Q: What surface does this nanobody cover on its target, a DUF2635 domain-containing protein from Desulfovibrionales?

Target, possibly a single domain: MAQNTLYLKPAKGRVVRDPRDGKALPEHGKPVLATSYWTRRLRDGDVEKTTAQAVKKAEDALAKIAKEE

Starting nanobody: QVKLEESGGGLVQAGGSLRLSCAASERPGDNDQMAWFRQAPGAEREFVAVISWSTGSTYYADSVKGRFTISRDNAKVTVYLQMNNLKREDTAVYFCAVLRLASYGDFSGARVYWGQGTQVTVSS

The predicted pose of the binder on its target:
Amino acid sequence: MAQNTLYLKPAKGRVVRDPRDGKALPEHGKPVLATSYWTRRLRDGDVEKTTAQAVKKAEDALAKIAKEE
Amino acid sequence: QVKLEESGGGLVQAGGSLRLSCAASERPGDNDQMAWFRQAPGAEREFVAVISWSTGSTYYADSVKGRFTISRDNAKVTVYLQMNNLKREDTAVYFCAVLRLASYGDFSGARVYWGQGTQVTVSS
């Protein structure tokens, strides 16, 4: 039974802060620990599940934008 | 077409601070984000920081986390980049951009409007 990483992003228009560092989640998401805090945020609709691949895709898109002429 | 006017660049000693400003000619939409990118001599342009216009949520490149802060002033339609503890590798032309997103939180296919750039030079 693994206490694992979730990839979460805020629901549209929400500002959701990570209690570990006090900073708002990026709109495209980031990894967090699967704690009761985050499970409650999911249940209440404050955040949505995403994937490591989707987060990487967003980061890669920013890198691609940087290189466009 | 949105126009961007950057200011605040210059020469600064390593360890110093600078604050860049970027005023936009049009108010960004609810899905839009404003960002800073930079291009060092002989290098490809790279992402620095981005802020959601509607929520103020931010995201930073690893190389600047903890040293740079992006912020916005909705009334002035302006984004700022506060750069602290500057290092020689921060020397670059800094570009402001508006990222017009078709879908909330999705940078793919964004329409990008660029500023002209402002030079930041960090001396040792």

A: It covers loops around target Gly13 and Glu27, and a helix running from Lys57 to Lys67. The binder's CDR2 loop meets the target's loops, its framework lies along the helix, and CDR3 reaches both. Numbering is sequential along each chain, with no antibody scheme. All structures and binding outcomes here are computed, and none is confirmed by measurement.

Q: Each round changes the binder's baseline, the best design so far. Would threonine 55 to arginine with tyrosine 59 to serine be worth keeping?

A: No, predicted binding declines sharply. In CDR2, Thr55 hydrogen-bonds to target Glu27 and touches Gly13, while Tyr59 lies against target Pro26, His28, Glu59 and Leu62, hydrogen-bonding to that glutamate. The variant has no reliable pose. Serine is probably too small to replace the ring, but neither change is isolated.

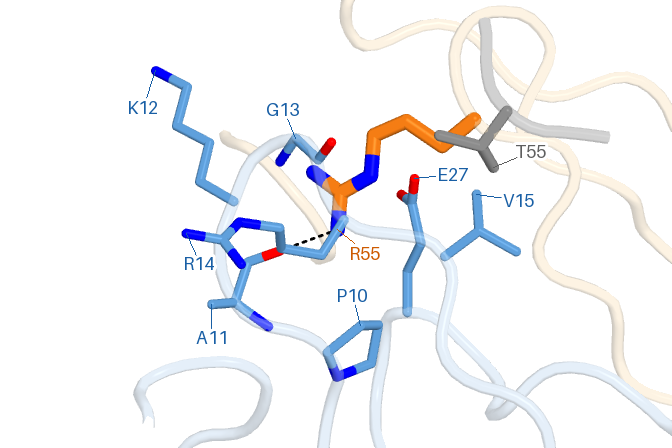
Threonine 55 to arginine near target Gly13, Val15 and Glu27, with the old side chain gray, the new one orange and target residues blue. Each close-up shows one of several predicted models, with close polar atoms joined by dashes; the text counts only contacts that most of the models share.

Q: Verdict on tyrosine 59 to asparagine, glycine 105 to threonine and serine 108 to glutamate?

A: Strongly detrimental, by prediction. In CDR3, Gly105 grazes target Glu27 and His28, and Ser108 grazes Lys57 and Ala61. No dependable pose emerges, so losing the ring at 59 and crowding at 105 are only suspects.

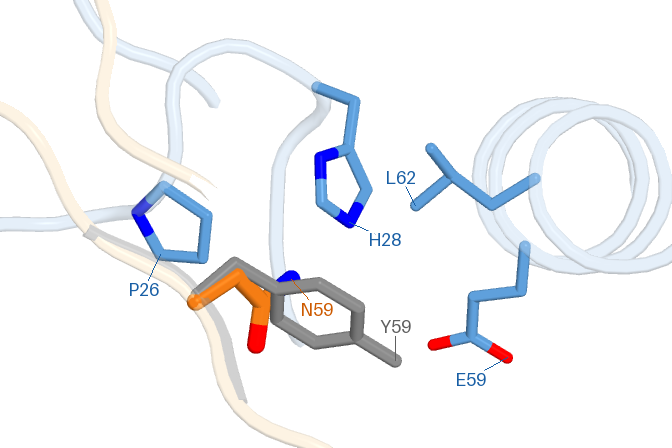
Tyrosine 59 to asparagine, overlaid on the baseline pose, near target Pro26, His28, Glu59 and Leu62.

Q: Do threonine 55 to glutamate, tyrosine 59 to serine and serine 108 to arginine leave the target more firmly bound?

A: No, far less firmly in the model, and the pose is uncertain. Besides removing the ring, these changes could put like charges together: binder Glu55 near target Glu27, and binder Arg108 near target Lys57.

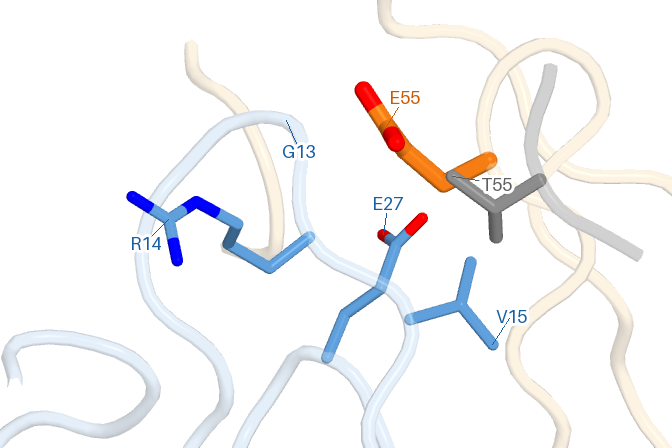
Threonine 55 to glutamate near target Arg14, Val15 and Glu27.

Q: With serine 52 to lysine, serine 57 to arginine and tyrosine 59 to valine, would the binder lose grip?

A: Yes, its predicted grip loosens greatly. Ser52 hydrogen-bonds to target Glu27, and Ser57 skims Ala24, Leu25 and Glu27. Positive charges might seem suited to that acid, but the variant finds no convincing placement. Long side chains may not fit, and valine removes the ring too.

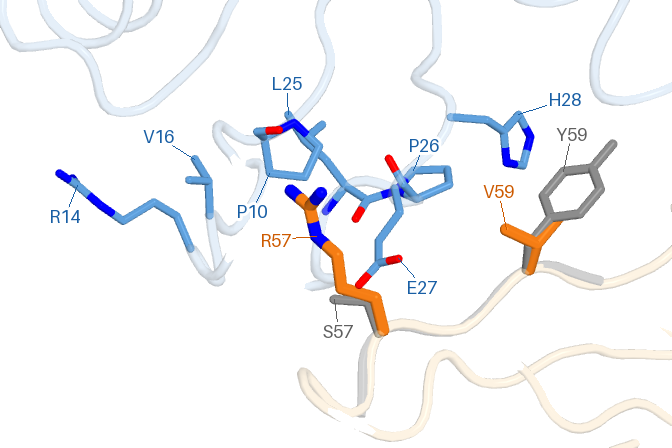
Tyrosine 59 to valine and serine 57 to arginine, overlaid on the baseline pose, near target Pro26, Glu27 and His28.

Q: Would serine 52 to isoleucine with leucine 99 to tyrosine strengthen binding?

A: No, it is expected to weaken greatly. Isoleucine cannot make the serine's hydrogen bond to target Glu27. Leu99, in CDR3, lightly touches target Leu62 and Ile65, where tyrosine may be too bulky. With no trustworthy pose, either could be responsible.

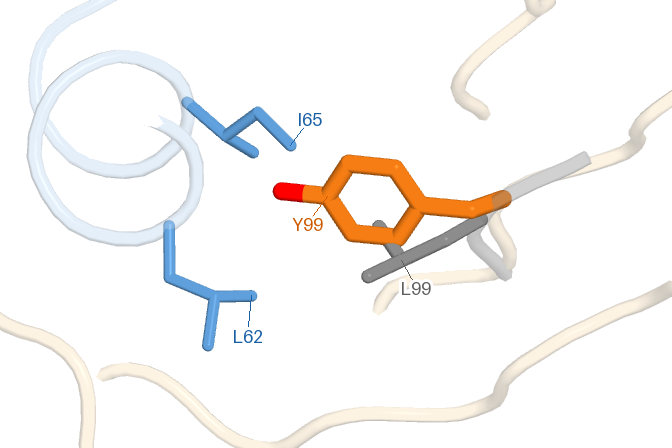
Leucine 99 to tyrosine, overlaid on the baseline pose, near target Leu62 and Ile65.

Q: Are serine 52 to aspartate, serine 57 to tyrosine and phenylalanine 107 to leucine worth adopting?

A: No, computed binding falls steeply, leaving no clear pose. Aspartate would face the like-charged target Glu27, and tyrosine adds bulk nearby. Phe107, in CDR3, rests on target His28, Ala58 and Leu62, a patch leucine may cover less fully.

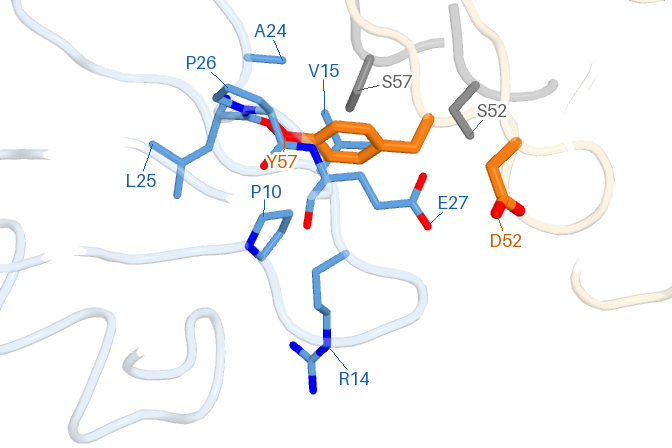
Serine 57 to tyrosine and serine 52 to aspartate near target Ala24, Leu25 and Glu27.

Q: Your verdict on leucine 99 to lysine alone?

A: Highly detrimental in the prediction, with no reliable pose. Although Leu99 only brushes target Leu62 and Ile65, this single change shows that the position matters. A charge probably sits badly beside those hydrophobic residues, or the leucine may support CDR3's shape.

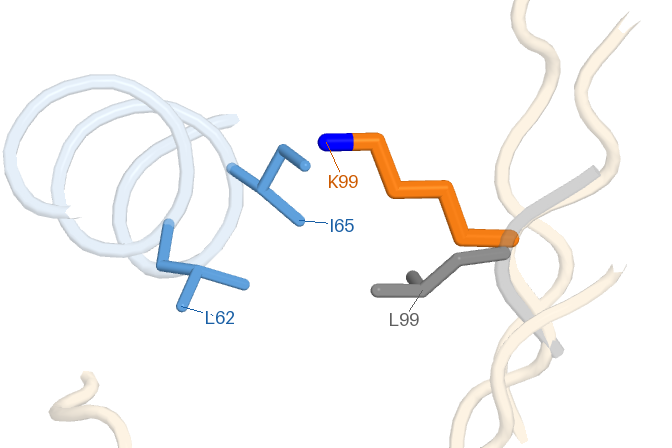
Leucine 99 to lysine, overlaid on the baseline pose, near target Leu62 and Ile65.

Q: Does glycine 29 to leucine give a firmer hold?

A: No, the modelled hold is about as firm. Neither residue at this CDR1 position makes lasting contact with the target, so the added side chain seems to have nothing to grip. The baseline keeps glycine.

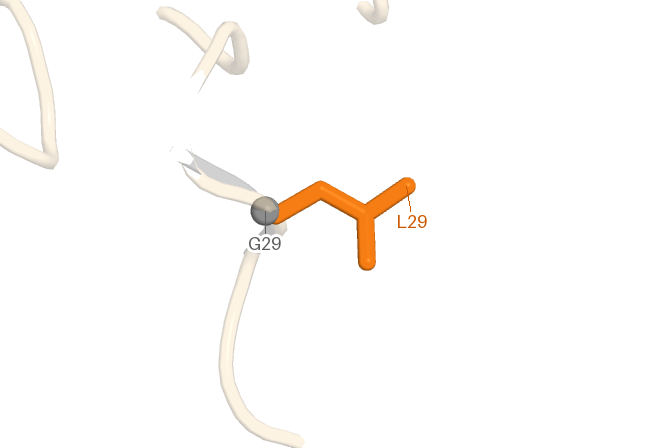
Glycine 29 to leucine, with no target residue close enough to draw.

Q: Would serine 52 to lysine, by itself, loosen the grip?

A: Yes, severely, as predicted. Serine sits snugly against target Glu27 and hydrogen-bonds to it, whereas lysine yields no credible pose. Opposite charge is not enough, perhaps because the site has room only for a short side chain.

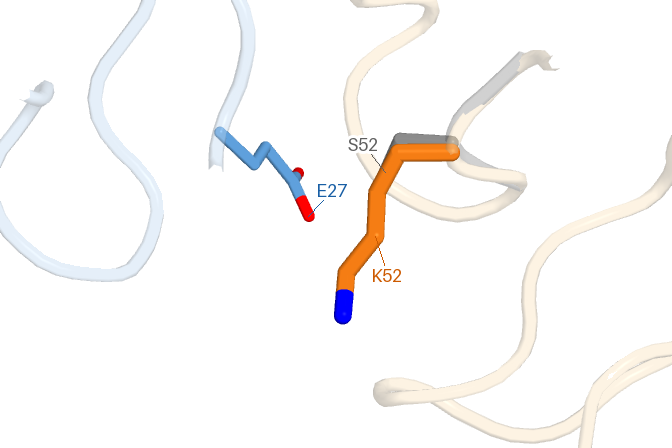
Serine 52 to lysine, overlaid on the baseline pose, near target Glu27.

Q: If the binder carried serine 57 to asparagine and phenylalanine 107 to lysine, would binding get stronger?

A: No, predicted binding is much weaker and the pose is unresolved. Lysine trades the ring lying on target His28, Ala58 and Leu62 for a flexible, charged chain. That is a plausible cause, though the larger residue at 57 may contribute.

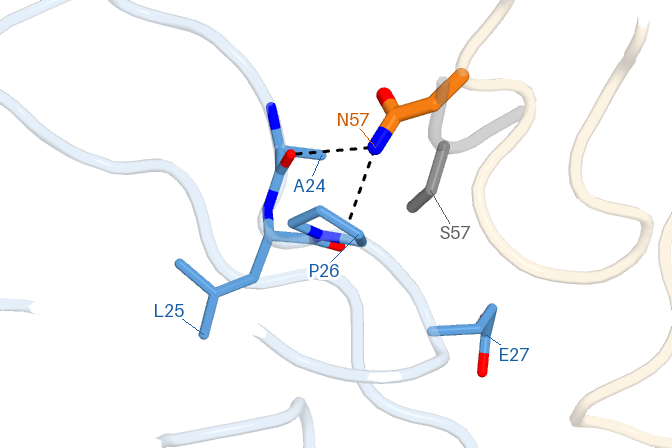
Serine 57 to asparagine near target Ala24, Leu25, Pro26 and Glu27.

Q: Would threonine 55 to arginine with tyrosine 59 to phenylalanine be worth keeping?

A: Yes, predicted binding improves, and both enter the baseline. Arg55 replaces threonine's hydrogen bond with a salt bridge to target Glu27, keeps Gly13 and reaches Val15. Phe59 gives up the hydrogen bond to target Glu59 but retains tyrosine's packing. The first round also had Arg55, so phenylalanine clearly outperforms serine alongside it, presumably through its ring.

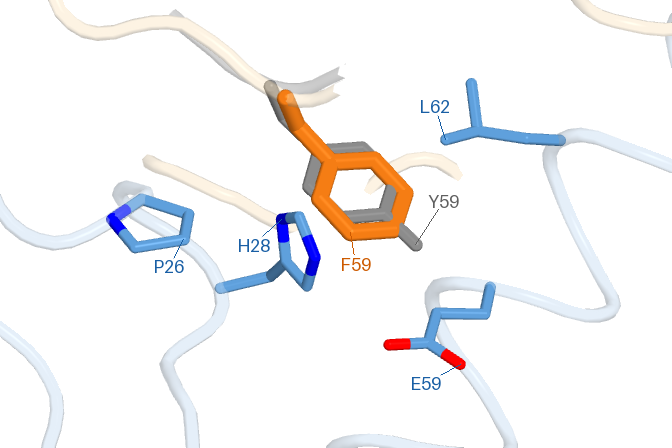
Tyrosine 59 to phenylalanine near target Pro26, His28, Glu59 and Leu62.

Q: Verdict on glycine 105 to lysine?

A: Very detrimental, the model says. Glycine just skirts target Glu27, His28 and Ala58, while lysine brings its charge close to target Lys9. Binder Ser57 and Leu99 gain packing, but Arg55 loses target Gly13 and Val15, and binder Tyr104 loses target Lys12. Repulsion may be shifting the interface.

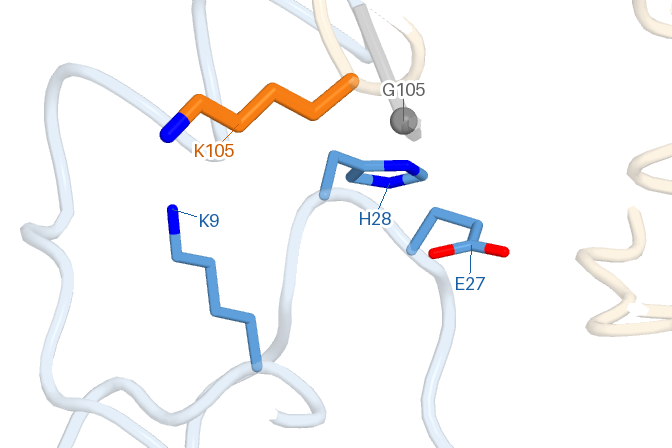
Glycine 105 to lysine near target Lys9, Glu27 and His28.

Q: Is the target held more firmly with serine 52 to aspartate and phenylalanine 107 to glycine?

A: No, the computed hold is far weaker, without a settled pose. Aspartate again confronts target Glu27, and glycine leaves no side chain to cover His28, Ala58 and Leu62. Either could explain it.

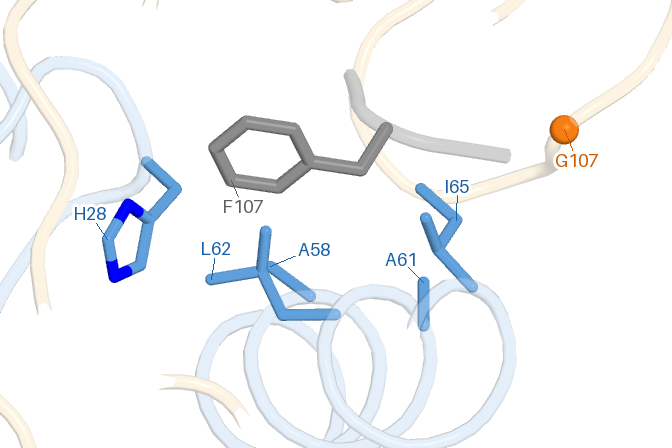
Phenylalanine 107 to glycine, overlaid on the baseline pose, near target His28, Ala58 and Leu62.

Q: Would serine 52 to glutamine with phenylalanine 59 to histidine cost grip?

A: Yes, the predicted grip loosens. Gln52 still touches target Glu27 but lacks the hydrogen bond. His59 keeps target His28 and Glu59 while losing Pro26 and Leu62, suggesting that a smaller, more polar ring suits this patch less well. A new contact from binder Tyr60 to target Lys23 does not compensate.

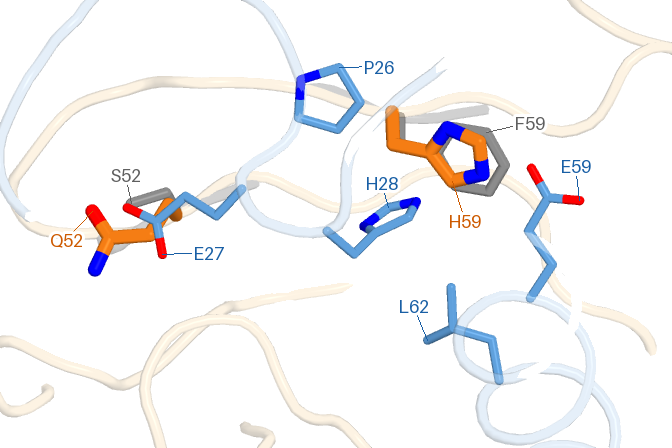
Phenylalanine 59 to histidine and serine 52 to glutamine near target Pro26, Glu27, His28 and Leu62.

Q: Would tyrosine 104 to proline make binding stronger?

A: Yes, it is predicted to get stronger, and Pro104 joins the baseline. Tyrosine lies against target Lys12 and Glu27, while proline scarcely reaches Glu27, so the contacts do not explain the gain. Proline restricts the backbone and may steady CDR3 in a favorable shape.

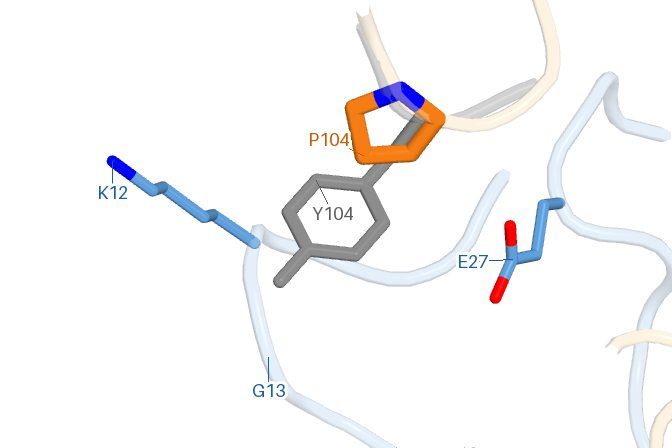
Tyrosine 104 to proline near target Lys12, Gly13 and Glu27.

Q: Should serine 57 to aspartate and serine 108 to phenylalanine be adopted?

A: No, modelled binding declines sharply. Ser57 now rests on target Ala24. Aspartate adds contact with Pro26 and a hydrogen bond to Glu27's backbone, and binder Arg55 gains one to target Arg14's backbone. However, Asp57 sits near Glu27's negative charge, which may outweigh those gains. Phe108, despite its size, only grazes target Ala61.

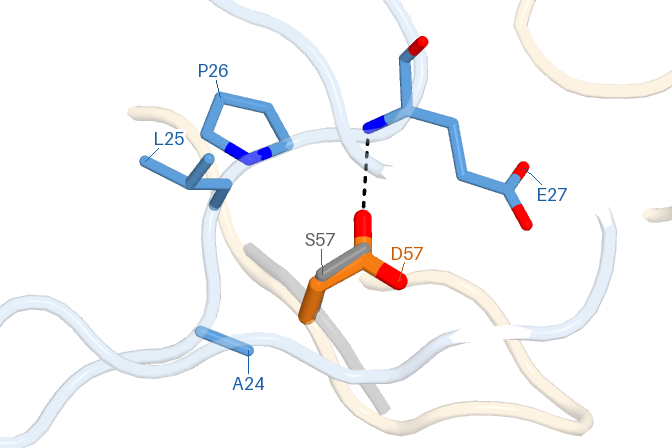
Serine 57 to aspartate near target Ala24, Pro26 and Glu27.

Q: What is the verdict on proline 104 to arginine with phenylalanine 107 to valine?

A: Strongly detrimental, as computed. Unlike proline, Arg104 forms a salt bridge with target Glu27 and a hydrogen bond to Pro10's backbone, but it also approaches positively charged Lys9. Val107 keeps target Ala58 and Leu62 and adds Ala61, yet loses His28. Binder Arg55 also slips off target Val15. Repulsion, lost rigidity and the missing ring could all contribute.

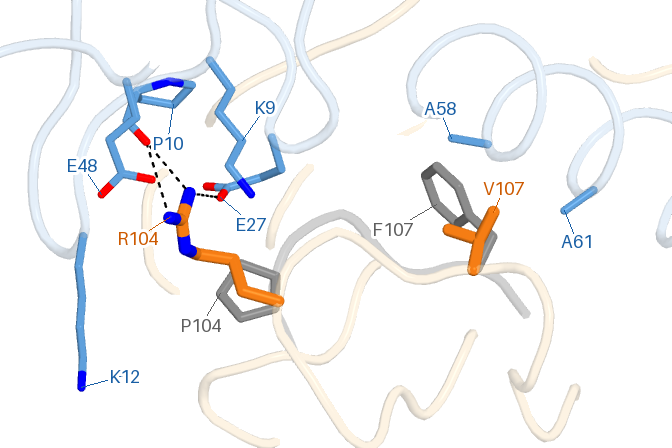
Phenylalanine 107 to valine and proline 104 to arginine near target Lys9, Pro10, Glu27 and Ala58.

Q: Do serine 52 to asparagine, arginine 55 to threonine and phenylalanine 59 to tyrosine bind the target more firmly?

A: No, much less firmly in the prediction. Asn52 keeps the hydrogen bond to target Glu27, Tyr59 regains its bond to target Glu59, and binder Gln33 and Ser57 add others. But Thr55 loses the salt bridge and hardly reaches target Val15 or Glu27. Arginine's contacts may be worth more than those bonds, though this round does not isolate them.

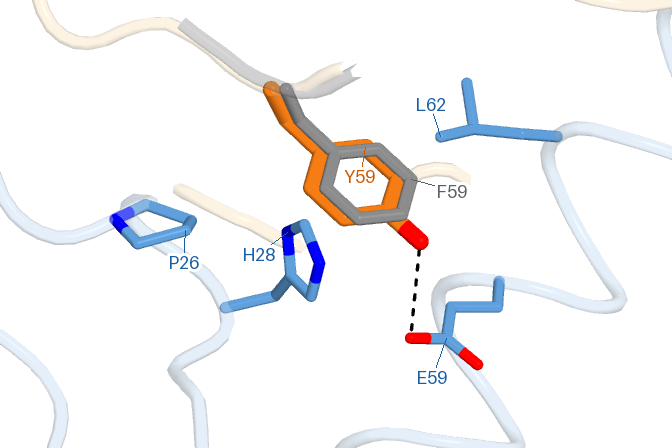
Phenylalanine 59 to tyrosine near target Pro26, His28, Glu59 and Leu62.

Q: Would serine 103 to asparagine, serine 108 to valine and glycine 109 to arginine loosen the grip?

A: No, the predicted grip tightens, and all three are kept. Val108 packs against target Lys57 and Ala61, which serine only brushes. Binder Pro104 settles onto target Glu27, while Phe59 loses target Pro26. Positions 103 and 109 have no steady target contact before or after. Valine offers the most direct explanation, but the other two could shape CDR3.

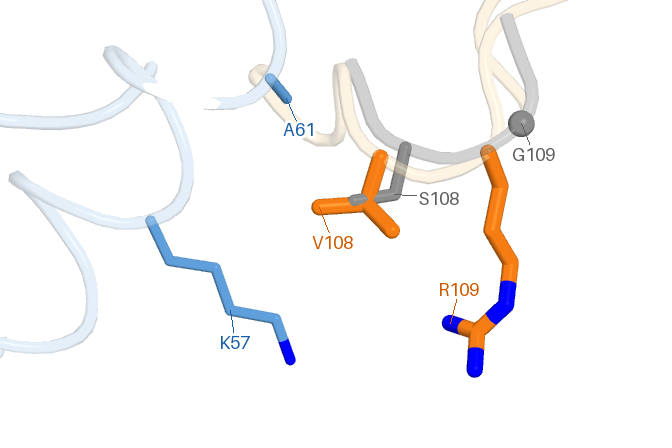
Serine 108 to valine and glycine 109 to arginine near target Lys57 and Ala61.

Q: Which design is best overall?

A: That last one, with a confidently modelled interface and far better predicted binding than the start. It carries Arg55, Phe59, Asn103, Pro104, Val108 and Arg109.

Final nanobody: QVKLEESGGGLVQAGGSLRLSCAASERPGDNDQMAWFRQAPGAEREFVAVISWSRGSTFYADSVKGRFTISRDNAKVTVYLQMNNLKREDTAVYFCAVLRLANPGDFVRARVYWGQGTQVTVSS

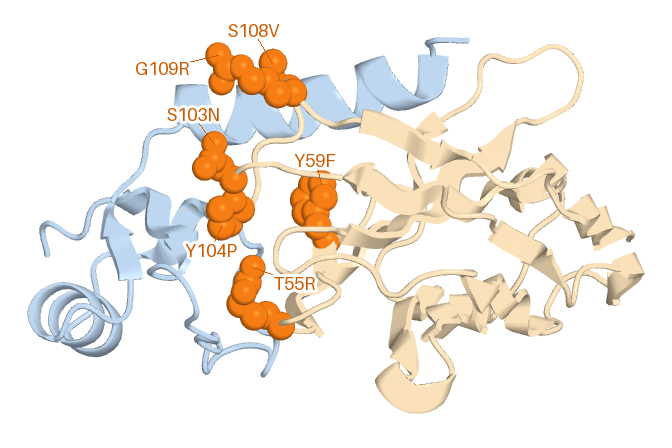
The final complex, with the target pale blue, the binder pale orange and side chains that differ from the start as orange spheres.

Q: What does this target want from a binder?

A: Around target Glu27, the predictions favor a small hydrogen-bonding serine at binder position 52, a long, salt-bridging arginine at 55 and proline at 104. Over target His28 and Leu62 they favor phenylalanines at 59 and 107, with a compact hydrophobic valine at 108 against the helix. Several of these preferences come from combined changes.

The unchanged binder residues Phe37, Phe47, Val112 and Trp114 cover target Leu62, Ile65 and Ala66. Binder Glu44 pairs with target Lys67, and binder Arg45 hydrogen-bonds to the target's backbone nearby.

The predictions argue against lysine at binder positions 52, 99 or 105 and, less directly, against acids near target Glu27, positive charge near target Lys9, and shrinking either ring. They favor keeping Ser57, Leu99 and Gly105, however light their contacts look.